The binder covers a largely helical surface on the arsenical resistance operon repressor / arsenate reductase from Euzebya. Alanines and larger aliphatic side chains lie among polar residues on these helices, and loops carrying acidic and other polar groups border them.

The target sequence is: MNQPELAPMDDALHDRSTVFAALGEPVRLAIVESLLLSDLTPQDIVTAMDIRSNLLAHHLNVLQAAGLLERIRSTGDGRRRYLRLRSDTPRPIVHVPPLHARNVLFVCADHGVRSMIAERLWATISDIPASSAGRAANRTLSPMARRVATETNLGALDRPPTAWQDLRTPPDLLVTLSDVVRETADLPTGPNTTLLHWSTPEPADEQRQTHTDMIQQLAARMHVLVTALGSTNGARERVSA

The starting design, a minibinder of 70 residues, is: MSFFERLLRRFERRVDDYRRENPDASPKALGRFVMKAFFEFRFLMYLFGPDDGDDDDARERMFRAFLRHL

The two are predicted to dock like this:
């Protein structure tokens, strides 16, 4: 006779228990759900939730101690902090808010490796069109970036760079990939543009691991975004035979 | 066979089963399925995997398998 093996009372069990305790409070759950699609500053959350700064700081400390989020210093204004969910945060118990968009624009400062790879990776999983651009129409791509793109089947990174001021129409969904860009006043937005920020460190030219880390971070973000977009319009597409 | 090796083999089988069951699936539909499966198996590694450093190699191997299927 076989019986299921009991879960051991070890550090991994305690860590999982701590995560569920941290999410069992409605304010902390709402904070995590707000961070599912976009990195945010504490001030963004204060404004969105109308919560006192000191109470928010307490909740953020609990979430960080549970390993659910991290605080990241901006590479733009160094006094700014972004809040970001850690990549191993459990997804099955949080609600992904629905989102509508007919196109996506990925942007960084120089239409470089981050925005190009984001566009290419998105194209492997979604029929929603995406493009990419930089604040400036320039680019330097390292041999490592080209090698990693080839090895991951994301195609050649040889398209001429585009500056976002050369785009005629604002996107439905704008995704900023660098903190410097997120903090500019001249983002290519229109009145119906939804803005998301993915604080994505630029990979180091000679370090393969930083490139694969970037791709993995982008894939995790896109998985959530595809879920948000699919819950609102992808399921209603008619298919014939 | 290690926990992580069993999970990697199950991930590969899941993708193979999908391809067999959906021979007319578009490349993007396959990409969405593969991505969904990958993050489900990453979550299983989080819940049940040993927390001793071996999971960094298994995580990297599973991520490389994911990218080869895109």
């Amino acid at each position: 006779m076989n019986q299921p093996e009991l879960a051991p009372m070890d550090d991994a069990l305690h860590d999982r228990s701590t995560v569920f305790a941290a999410l069992g409070e409605p304010v902390r759950l709402a904070i995590v759900e707000s961070l599912l699609l976009s990195d945010l500053t504490p001030q963004d959350i204060v404004t969105a939730m109308d919560i006192r700064s000191n109470l928010l700081a307490h909740h953020l400390n609990v979430l960080q101690a549970a390993g659910l989020l991290e605080r990241i210093r901006s590479t733009g204004d160094g006094r700014r902090r972004y809040l970001r969910l850690r990549s191993d945060t459990p997804r099955p118990i949080v609600h992904v808010p629905p989102l509508h968009a007919r196109n996506v624009l990925f942007v960084c400062a120089d239409h470089g490796v981050r925005s190009m790879i984001a566009e290419r990776l998105w194209a492997t999983i979604s029929d929603i069109p995406a493009s990419s651009a930089g604040r400036a129409a320039n680019r330097t791509l390292s041999p490592m970036a080209r090698r990693v793109a080839t090895e991951t089947n994301l195609g050649a990174l040889d398209r001429p760079p585009t500056a976002w001021q050369d785009l005629r129409t604002p996107p439905d969904l704008l995704v900023t990939l660098s903190d410097v860009v997120r903090e500019t006043a001249d983002l290519p937005t229109g009145p119906n543009t939804t803005l998301l920020h993915w604080s994505t460190p630029e990979p180091a030219d000679e370090q393969r691991q930083t490139h694969t880390d970037m791709i993995q971070q982008l894939a995790a973000r896109m998985h959530v975004l595809v879920t948000a977009l699919g819950s609102t319009n992808g399921a209603r597409e008619r298919v014939s035979a | 066979m290690s926990f992580f090796e069993r999970l990697l083999r199950r991930f590969e089988r899941r993708v193979d089963d999908y391809r067999r069951e959906n021979p007319d699936a578009s490349p993007k539909a396959l990409g969405r399925f593969v991505m969904k499966a990958f993050f489900e198996f990453r979550f299983l590694m989080y819940l049940f995997g040993p927390d001793d450093g071996d999971d960094d190699d298994a995580r990297e191997r599973m991520f490389r398998a994911f990218l080869r299927h895109l």

The binder meets the target through its second and third helices. All structures and binding outcomes described here come from computation, and none is measured.

## Step 1: M35I and F39T

Together, M35I and F39T in helix 2 are predicted to be neutral, so the starting design remains the current lead. Binder Ile35 keeps methionine's contacts with target Ile125, Ala219 and His223, whereas the small Thr39 gives up most of phenylalanine's packing against target Ala219, Ala220 and His223. The binder shifts and makes new contacts elsewhere, which may compensate.

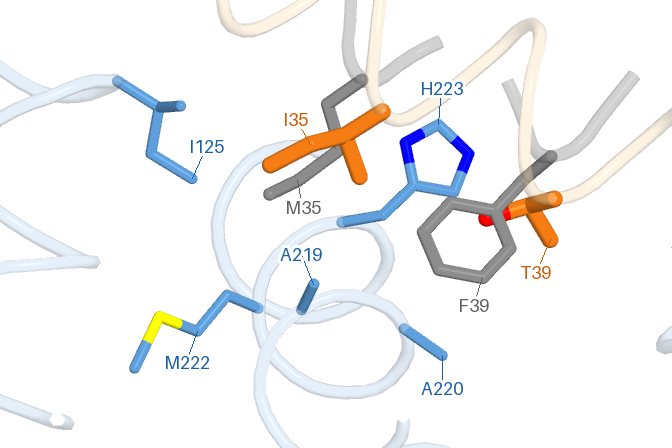
M35I and F39T near target Ile125, Ala219 and His223, with old side chains in gray, new ones in orange and target residues in blue. Throughout, dashed lines are the polar contacts of just the one model drawn; the text counts only contacts that most of the models share.

## Step 2: F63Y

F63Y in helix 3 gives a large predicted loss and is discarded. Binder Phe63 rests against target Ile215 and Gln216. The mutant cannot be placed reliably on the target, so its contacts are unknown, but the added hydroxyl may be hard to fit or bury here.

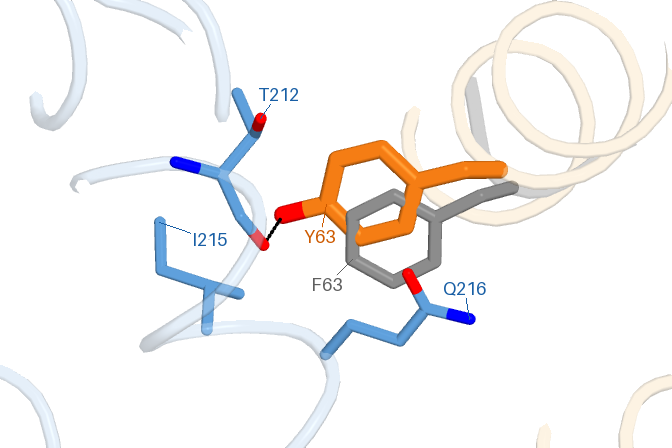
F63Y with target Thr212, Ile215 and Gln216.

## Step 3: K28L and E60R

Combining K28L in helix 2 with E60R in helix 3 changes little in silico, and neither is kept. Binder Leu28 loses lysine's hydrogen bond to the backbone of target Ser126 but adds packing against target Ile125. Binder Arg60 leans on target Gln209, which glutamate only grazes. The extra packing may offset the lost bond.

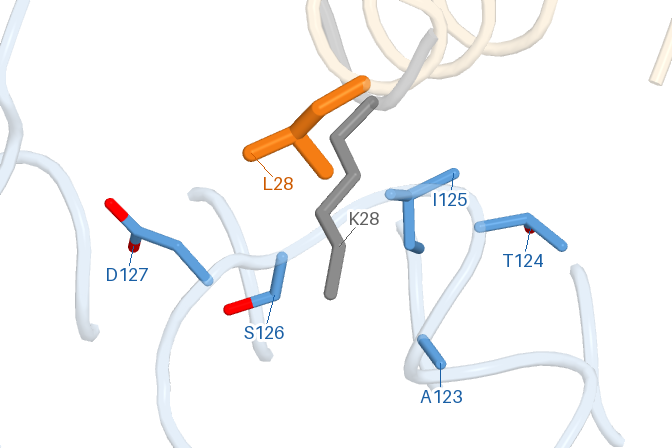
K28L beside target Ile125, Ser126 and Asp127.

## Step 4: K36A and F39L

With K36A and F39L in helix 2, the design outperforms the current lead in silico and replaces it. Binder Ala36 largely withdraws from target His223, while Leu39 retains nonpolar contact with that histidine and target Ala220. The binder repositions: its Phe38 reaches target Gln216, its Glu60 forms a salt bridge with target Arg208, and its Asp51 leaves the like-charged target Asp15. Smaller side chains may let the helices settle better, although neither mutation can be credited alone.

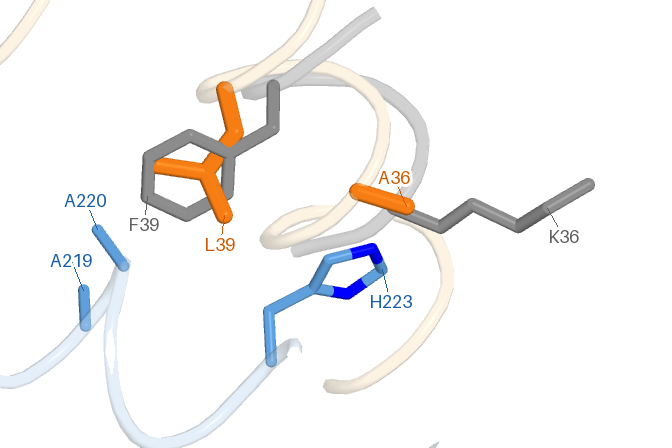
F39L and K36A with target Ala219, Ala220 and His223.

## Step 5: F43L and R64M

F43L in helix 2 and R64M in helix 3 are jointly predicted to be beneficial, and both are carried forward. Binder residue 43 trades contact with target Pro90 for nearby Asp88. Binder Arg64 sits close to another positive charge, target Arg208, which the uncharged Met64 merely brushes. Relief of repulsion is a plausible explanation, but the altered loop contact could also contribute.

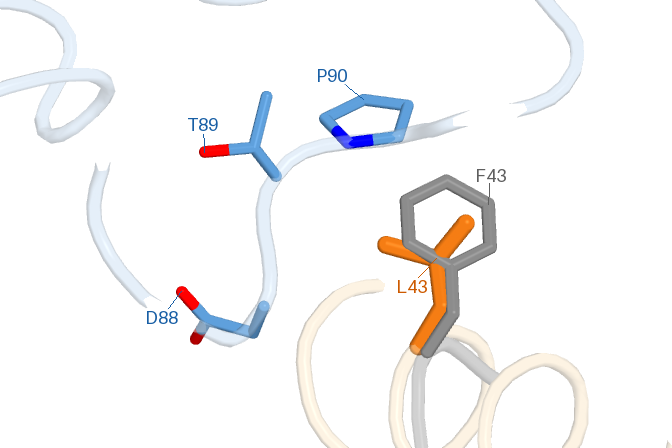
F43L next to target Asp88, Thr89 and Pro90.

## Step 6: P27S

P27S, near the start of helix 2, brings a predicted gain and joins the current lead. Proline and serine both make only glancing contact with target Thr124, so the contacts do not explain the result. Serine may give the binder backbone useful freedom.

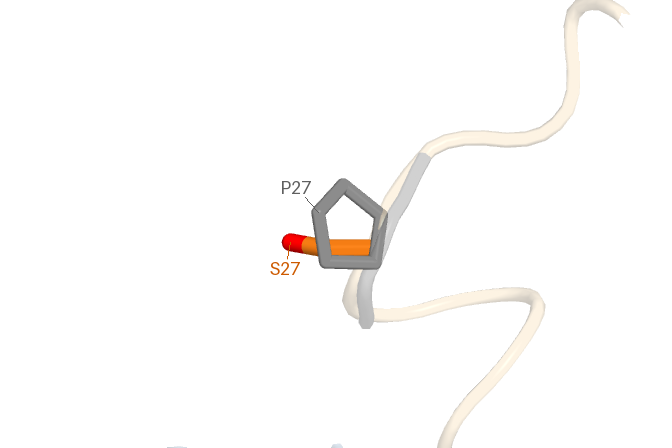
P27S, with no target residue near enough to draw.

## Step 7: R32Q and E60Y

The pair R32Q and E60Y is predicted to be strongly deleterious and is dropped. In binder helix 2, Gln32 preserves arginine's hydrogen bond to the backbone of target Ile125, though it loses contact with target Thr232. Binder Tyr60 exchanges the salt bridge with target Arg208 for packing and a hydrogen bond to target Glu151. Binder Arg42 also loses its hydrogen bond to target Gln216. The missing charge pair is a likely cost, though this step cannot separate the mutations.

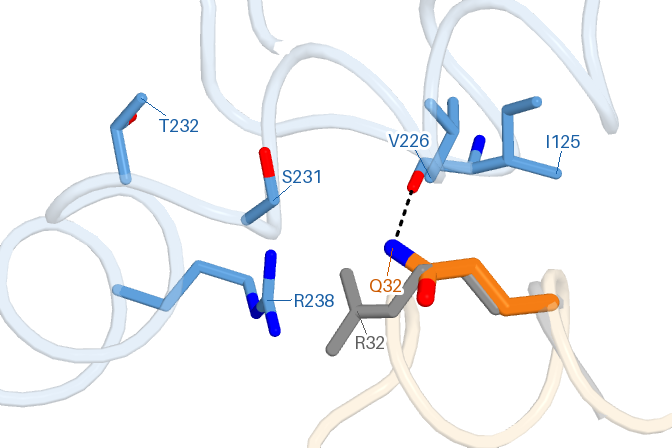
R32Q with target Ile125, Val226 and Thr232.

## Step 8: K28L and F63Y

A design carrying K28L and F63Y underperforms by a wide margin in silico, leaving the current lead unchanged. Binder Leu28 cannot make lysine's hydrogen bond, now to the backbone of target Ala123. Binder Tyr63 touches target Thr212, Ile215 and Gln216 just as phenylalanine does, but binder Arg42 loses hold of Gln216. Steps 2 and 3 point toward tyrosine as the main liability.

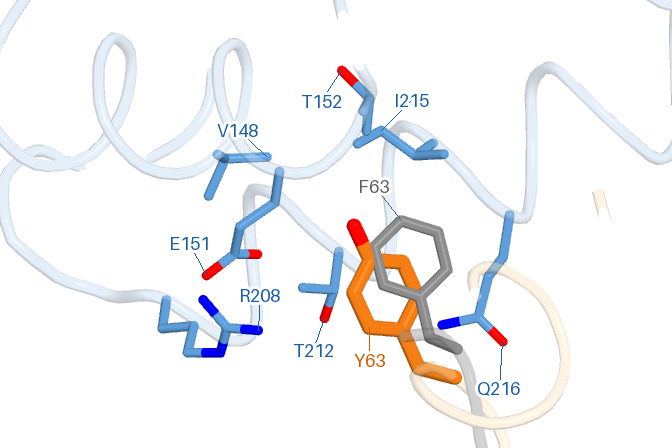
F63Y among target residues including Thr212, Ile215 and Gln216.

## Step 9: K28L and R32P

K28L with R32P produces a large predicted loss, and both are set aside. In the current lead, both binder positions donate hydrogen bonds to the target backbone, whereas the mutant yields no trustworthy bound arrangement. Neither new side chain can donate such a bond, and proline may also distort helix 2 because it lacks a backbone amide hydrogen.

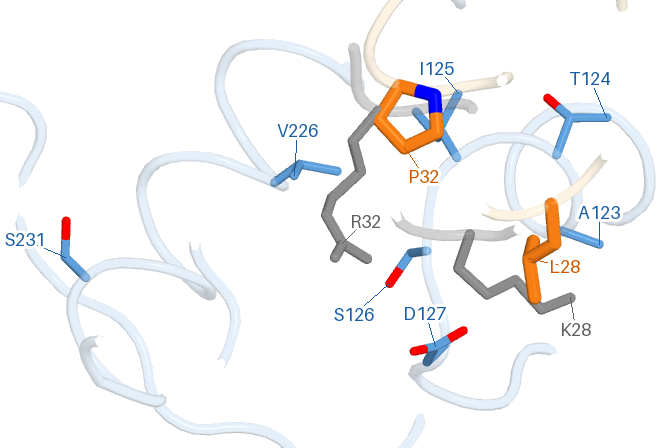
K28L and R32P near target Ala123, Ile125 and Val226.

## Step 10: L47K and F63V

L47K in helix 2 and F63V in helix 3 yield a predicted gain, and this design becomes the current lead. Binder Lys47 gives up leucine's contact with target Pro90 and finds no lasting partner. Binder Val63 still reaches target Thr212, Ile215 and Gln216 despite its smaller size. Binder Asp56 gains a hydrogen bond to target Gln209, and binder Met64 meets target Thr152. Valine may let helix 3 seat more closely, but its effect is not isolated.

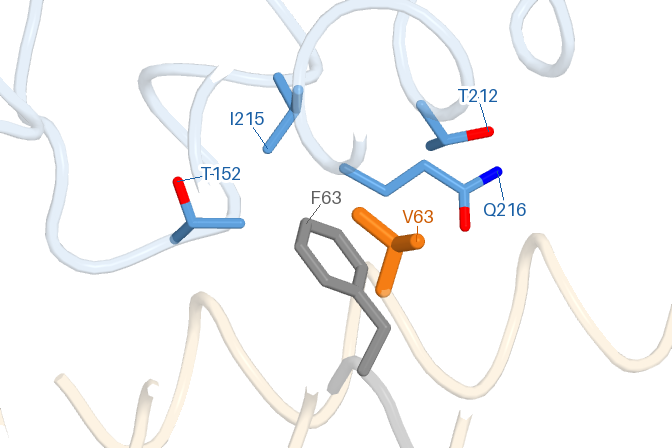
F63V with target Thr152, Thr212, Ile215 and Gln216.

## Step 11: R32Q

Alone, R32Q is predicted to be neutral and is not adopted. Like arginine, binder Gln32 donates a hydrogen bond to the backbone of target Ile125 and lies against Ile125 and Val226. The positive charge therefore seems dispensable, which suggests that E60Y drives the loss in step 7, although the background differs.

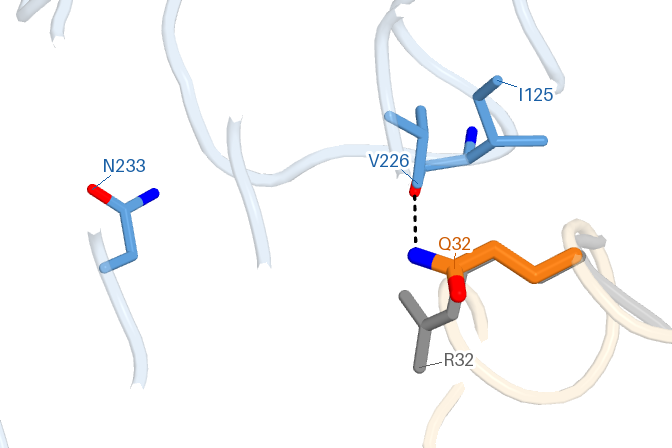
R32Q beside target Ile125, Val226 and Asn233.

## Step 12: F38Q

F38Q in helix 2 is predicted to be highly deleterious, so phenylalanine stays. Its ring packs against target Gln216, whereas glutamine forms a hydrogen bond with that residue. Elsewhere, binder Leu39 loses contact with target Ala219, and hydrogen bonds to target Gln209 and Asn153 disappear. The new polar contact apparently cannot replace a ring that may help position both helices.

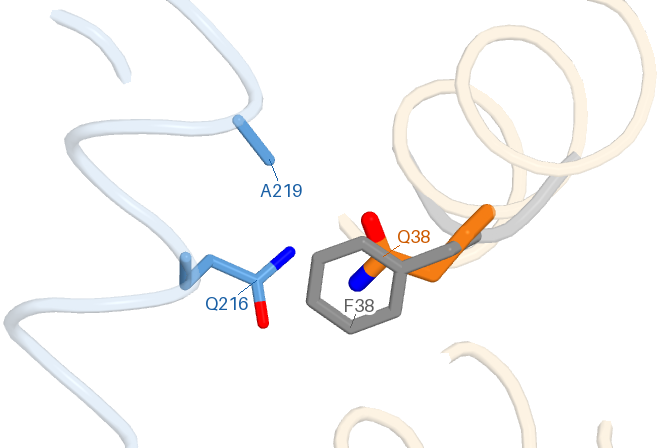
F38Q with target Gln216 and Ala219.

## Step 13: F33E and H69N

F33E in helix 2 and H69N in helix 3 leave the prediction about the same and are not retained. Neither binder position contacts the target consistently, before or after mutation, which probably explains the tolerance.

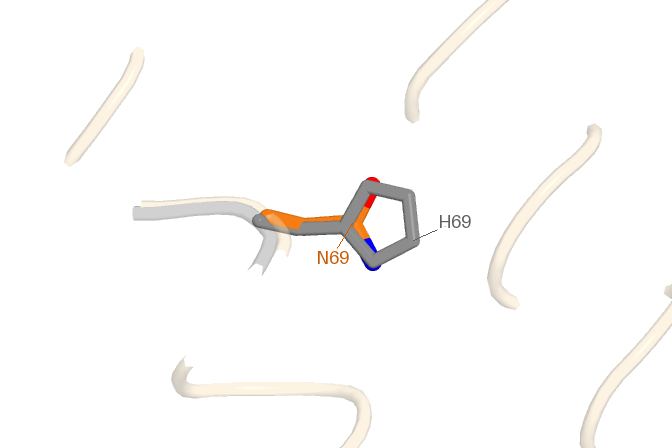
H69N, with no target residue within drawing distance.

## Step 14: K28A and A36T

The variant with K28A and A36T underperforms in silico and is rejected. Binder Ala28 loses both the hydrogen bond to target Ala123 and the contact with target Asp127. Binder Thr36 packs against target His223, which alanine scarcely reaches. The cost could come from shortening residue 28, from placing a β-branched residue with lower helix propensity at 36, or from both.

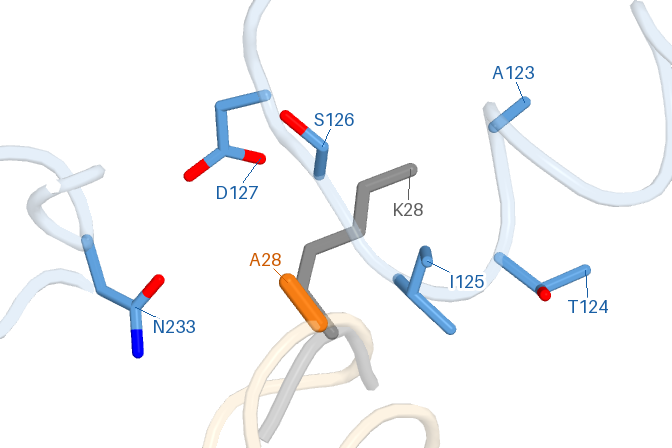
K28A near target Ala123, Ile125, Ser126 and Asp127.

## Step 15: L67H

L67H in helix 3 causes a large predicted loss, and leucine is kept. Binder Leu67 nestles among target Thr152, Leu154 and Ile215, while its backbone forms a hydrogen bond with that of target Asn153. Histidine touches Thr152 and bonds to its backbone but loses the other interactions. A polar ring seems poorly suited to this largely nonpolar patch.

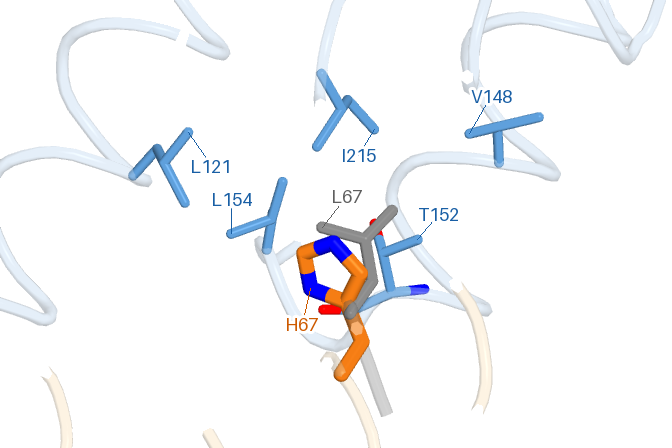
L67H with target Thr152, Leu154 and Ile215.

## Step 16: S27M and M35I

S27M and M35I in helix 2 are predicted to be deleterious together, and the current lead stands. Binder residue 27 still only skims target Thr124, and Ile35 keeps methionine's partners, so local contacts explain little. Farther away, binder Leu39 parts from target Ala219 and binder Leu67 loses its bond to target Asn153, suggesting a change in seating that either mutation could cause.

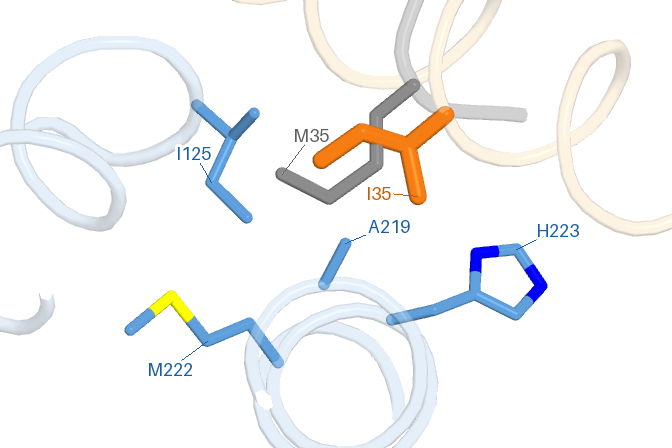
M35I beside target Ile125, Ala219 and His223.

## Step 17: R42H and L67Y

Pairing R42H in helix 2 with L67Y results in a predicted loss, so neither is carried forward. Binder His42 stays against target Gln216 but lacks arginine's hydrogen bond to the backbone of target Ser87. Binder Tyr67 keeps leucine's packing partners, adds target Val148 and bonds to target His211, yet the hydrogen bonds from the binder backbone to target Asn153 vanish. The larger ring may displace the end of helix 3, although R42H could share responsibility.

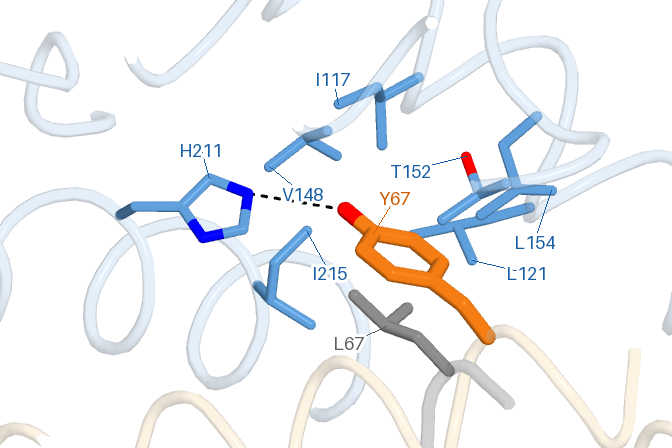
L67Y among target Val148, Thr152, Leu154, His211 and Ile215.

## The final design

The best design overall emerges at step 10 and carries P27S, K36A, F39L, F43L, L47K, F63V and R64M. It far outperforms the starting design in silico, and its interface is predicted with confidence.

Its sequence is: MSFFERLLRRFERRVDDYRRENPDASSKALGRFVMAAFLEFRLLMYKFGPDDGDDDDARERMVMAFLRHL

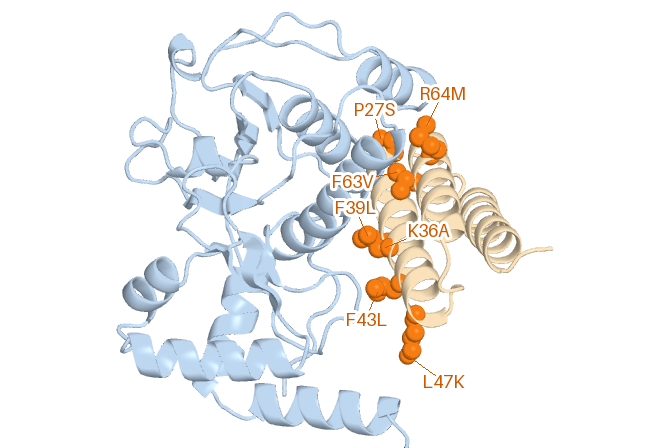
The final complex, with the target in pale blue, the binder in pale orange and side chains that differ from the start as orange spheres.

On binder helix 2, the predictions favor a nonpolar face: Met35 and Leu39 over target Ala219 and His223, and Phe38 against target Gln216. Long hydrogen-bond donors at binder positions 28, 32 and 42 reach the target backbone, with glutamine serving about as well as arginine at 32. Serine is preferred to proline at 27, while Ala36, Leu39, Leu43 and Lys47 are supported only as members of pairs.

On helix 3, the predictions favor aliphatic side chains around target Ile215, with a compact valine at binder position 63 and leucine at 67, leaving the binder backbone able to bond with target Asn153. Near target Arg208, they favor an acidic residue at binder position 60 and an uncharged one at 64. The binder substitutions to avoid are glutamine at 38, tyrosine at 63 and histidine at 67, and probably also proline at 32 and tyrosine at 60 or 67. On this surface, a new hydrogen bond is not predicted to repay the loss of well-fitted nonpolar packing.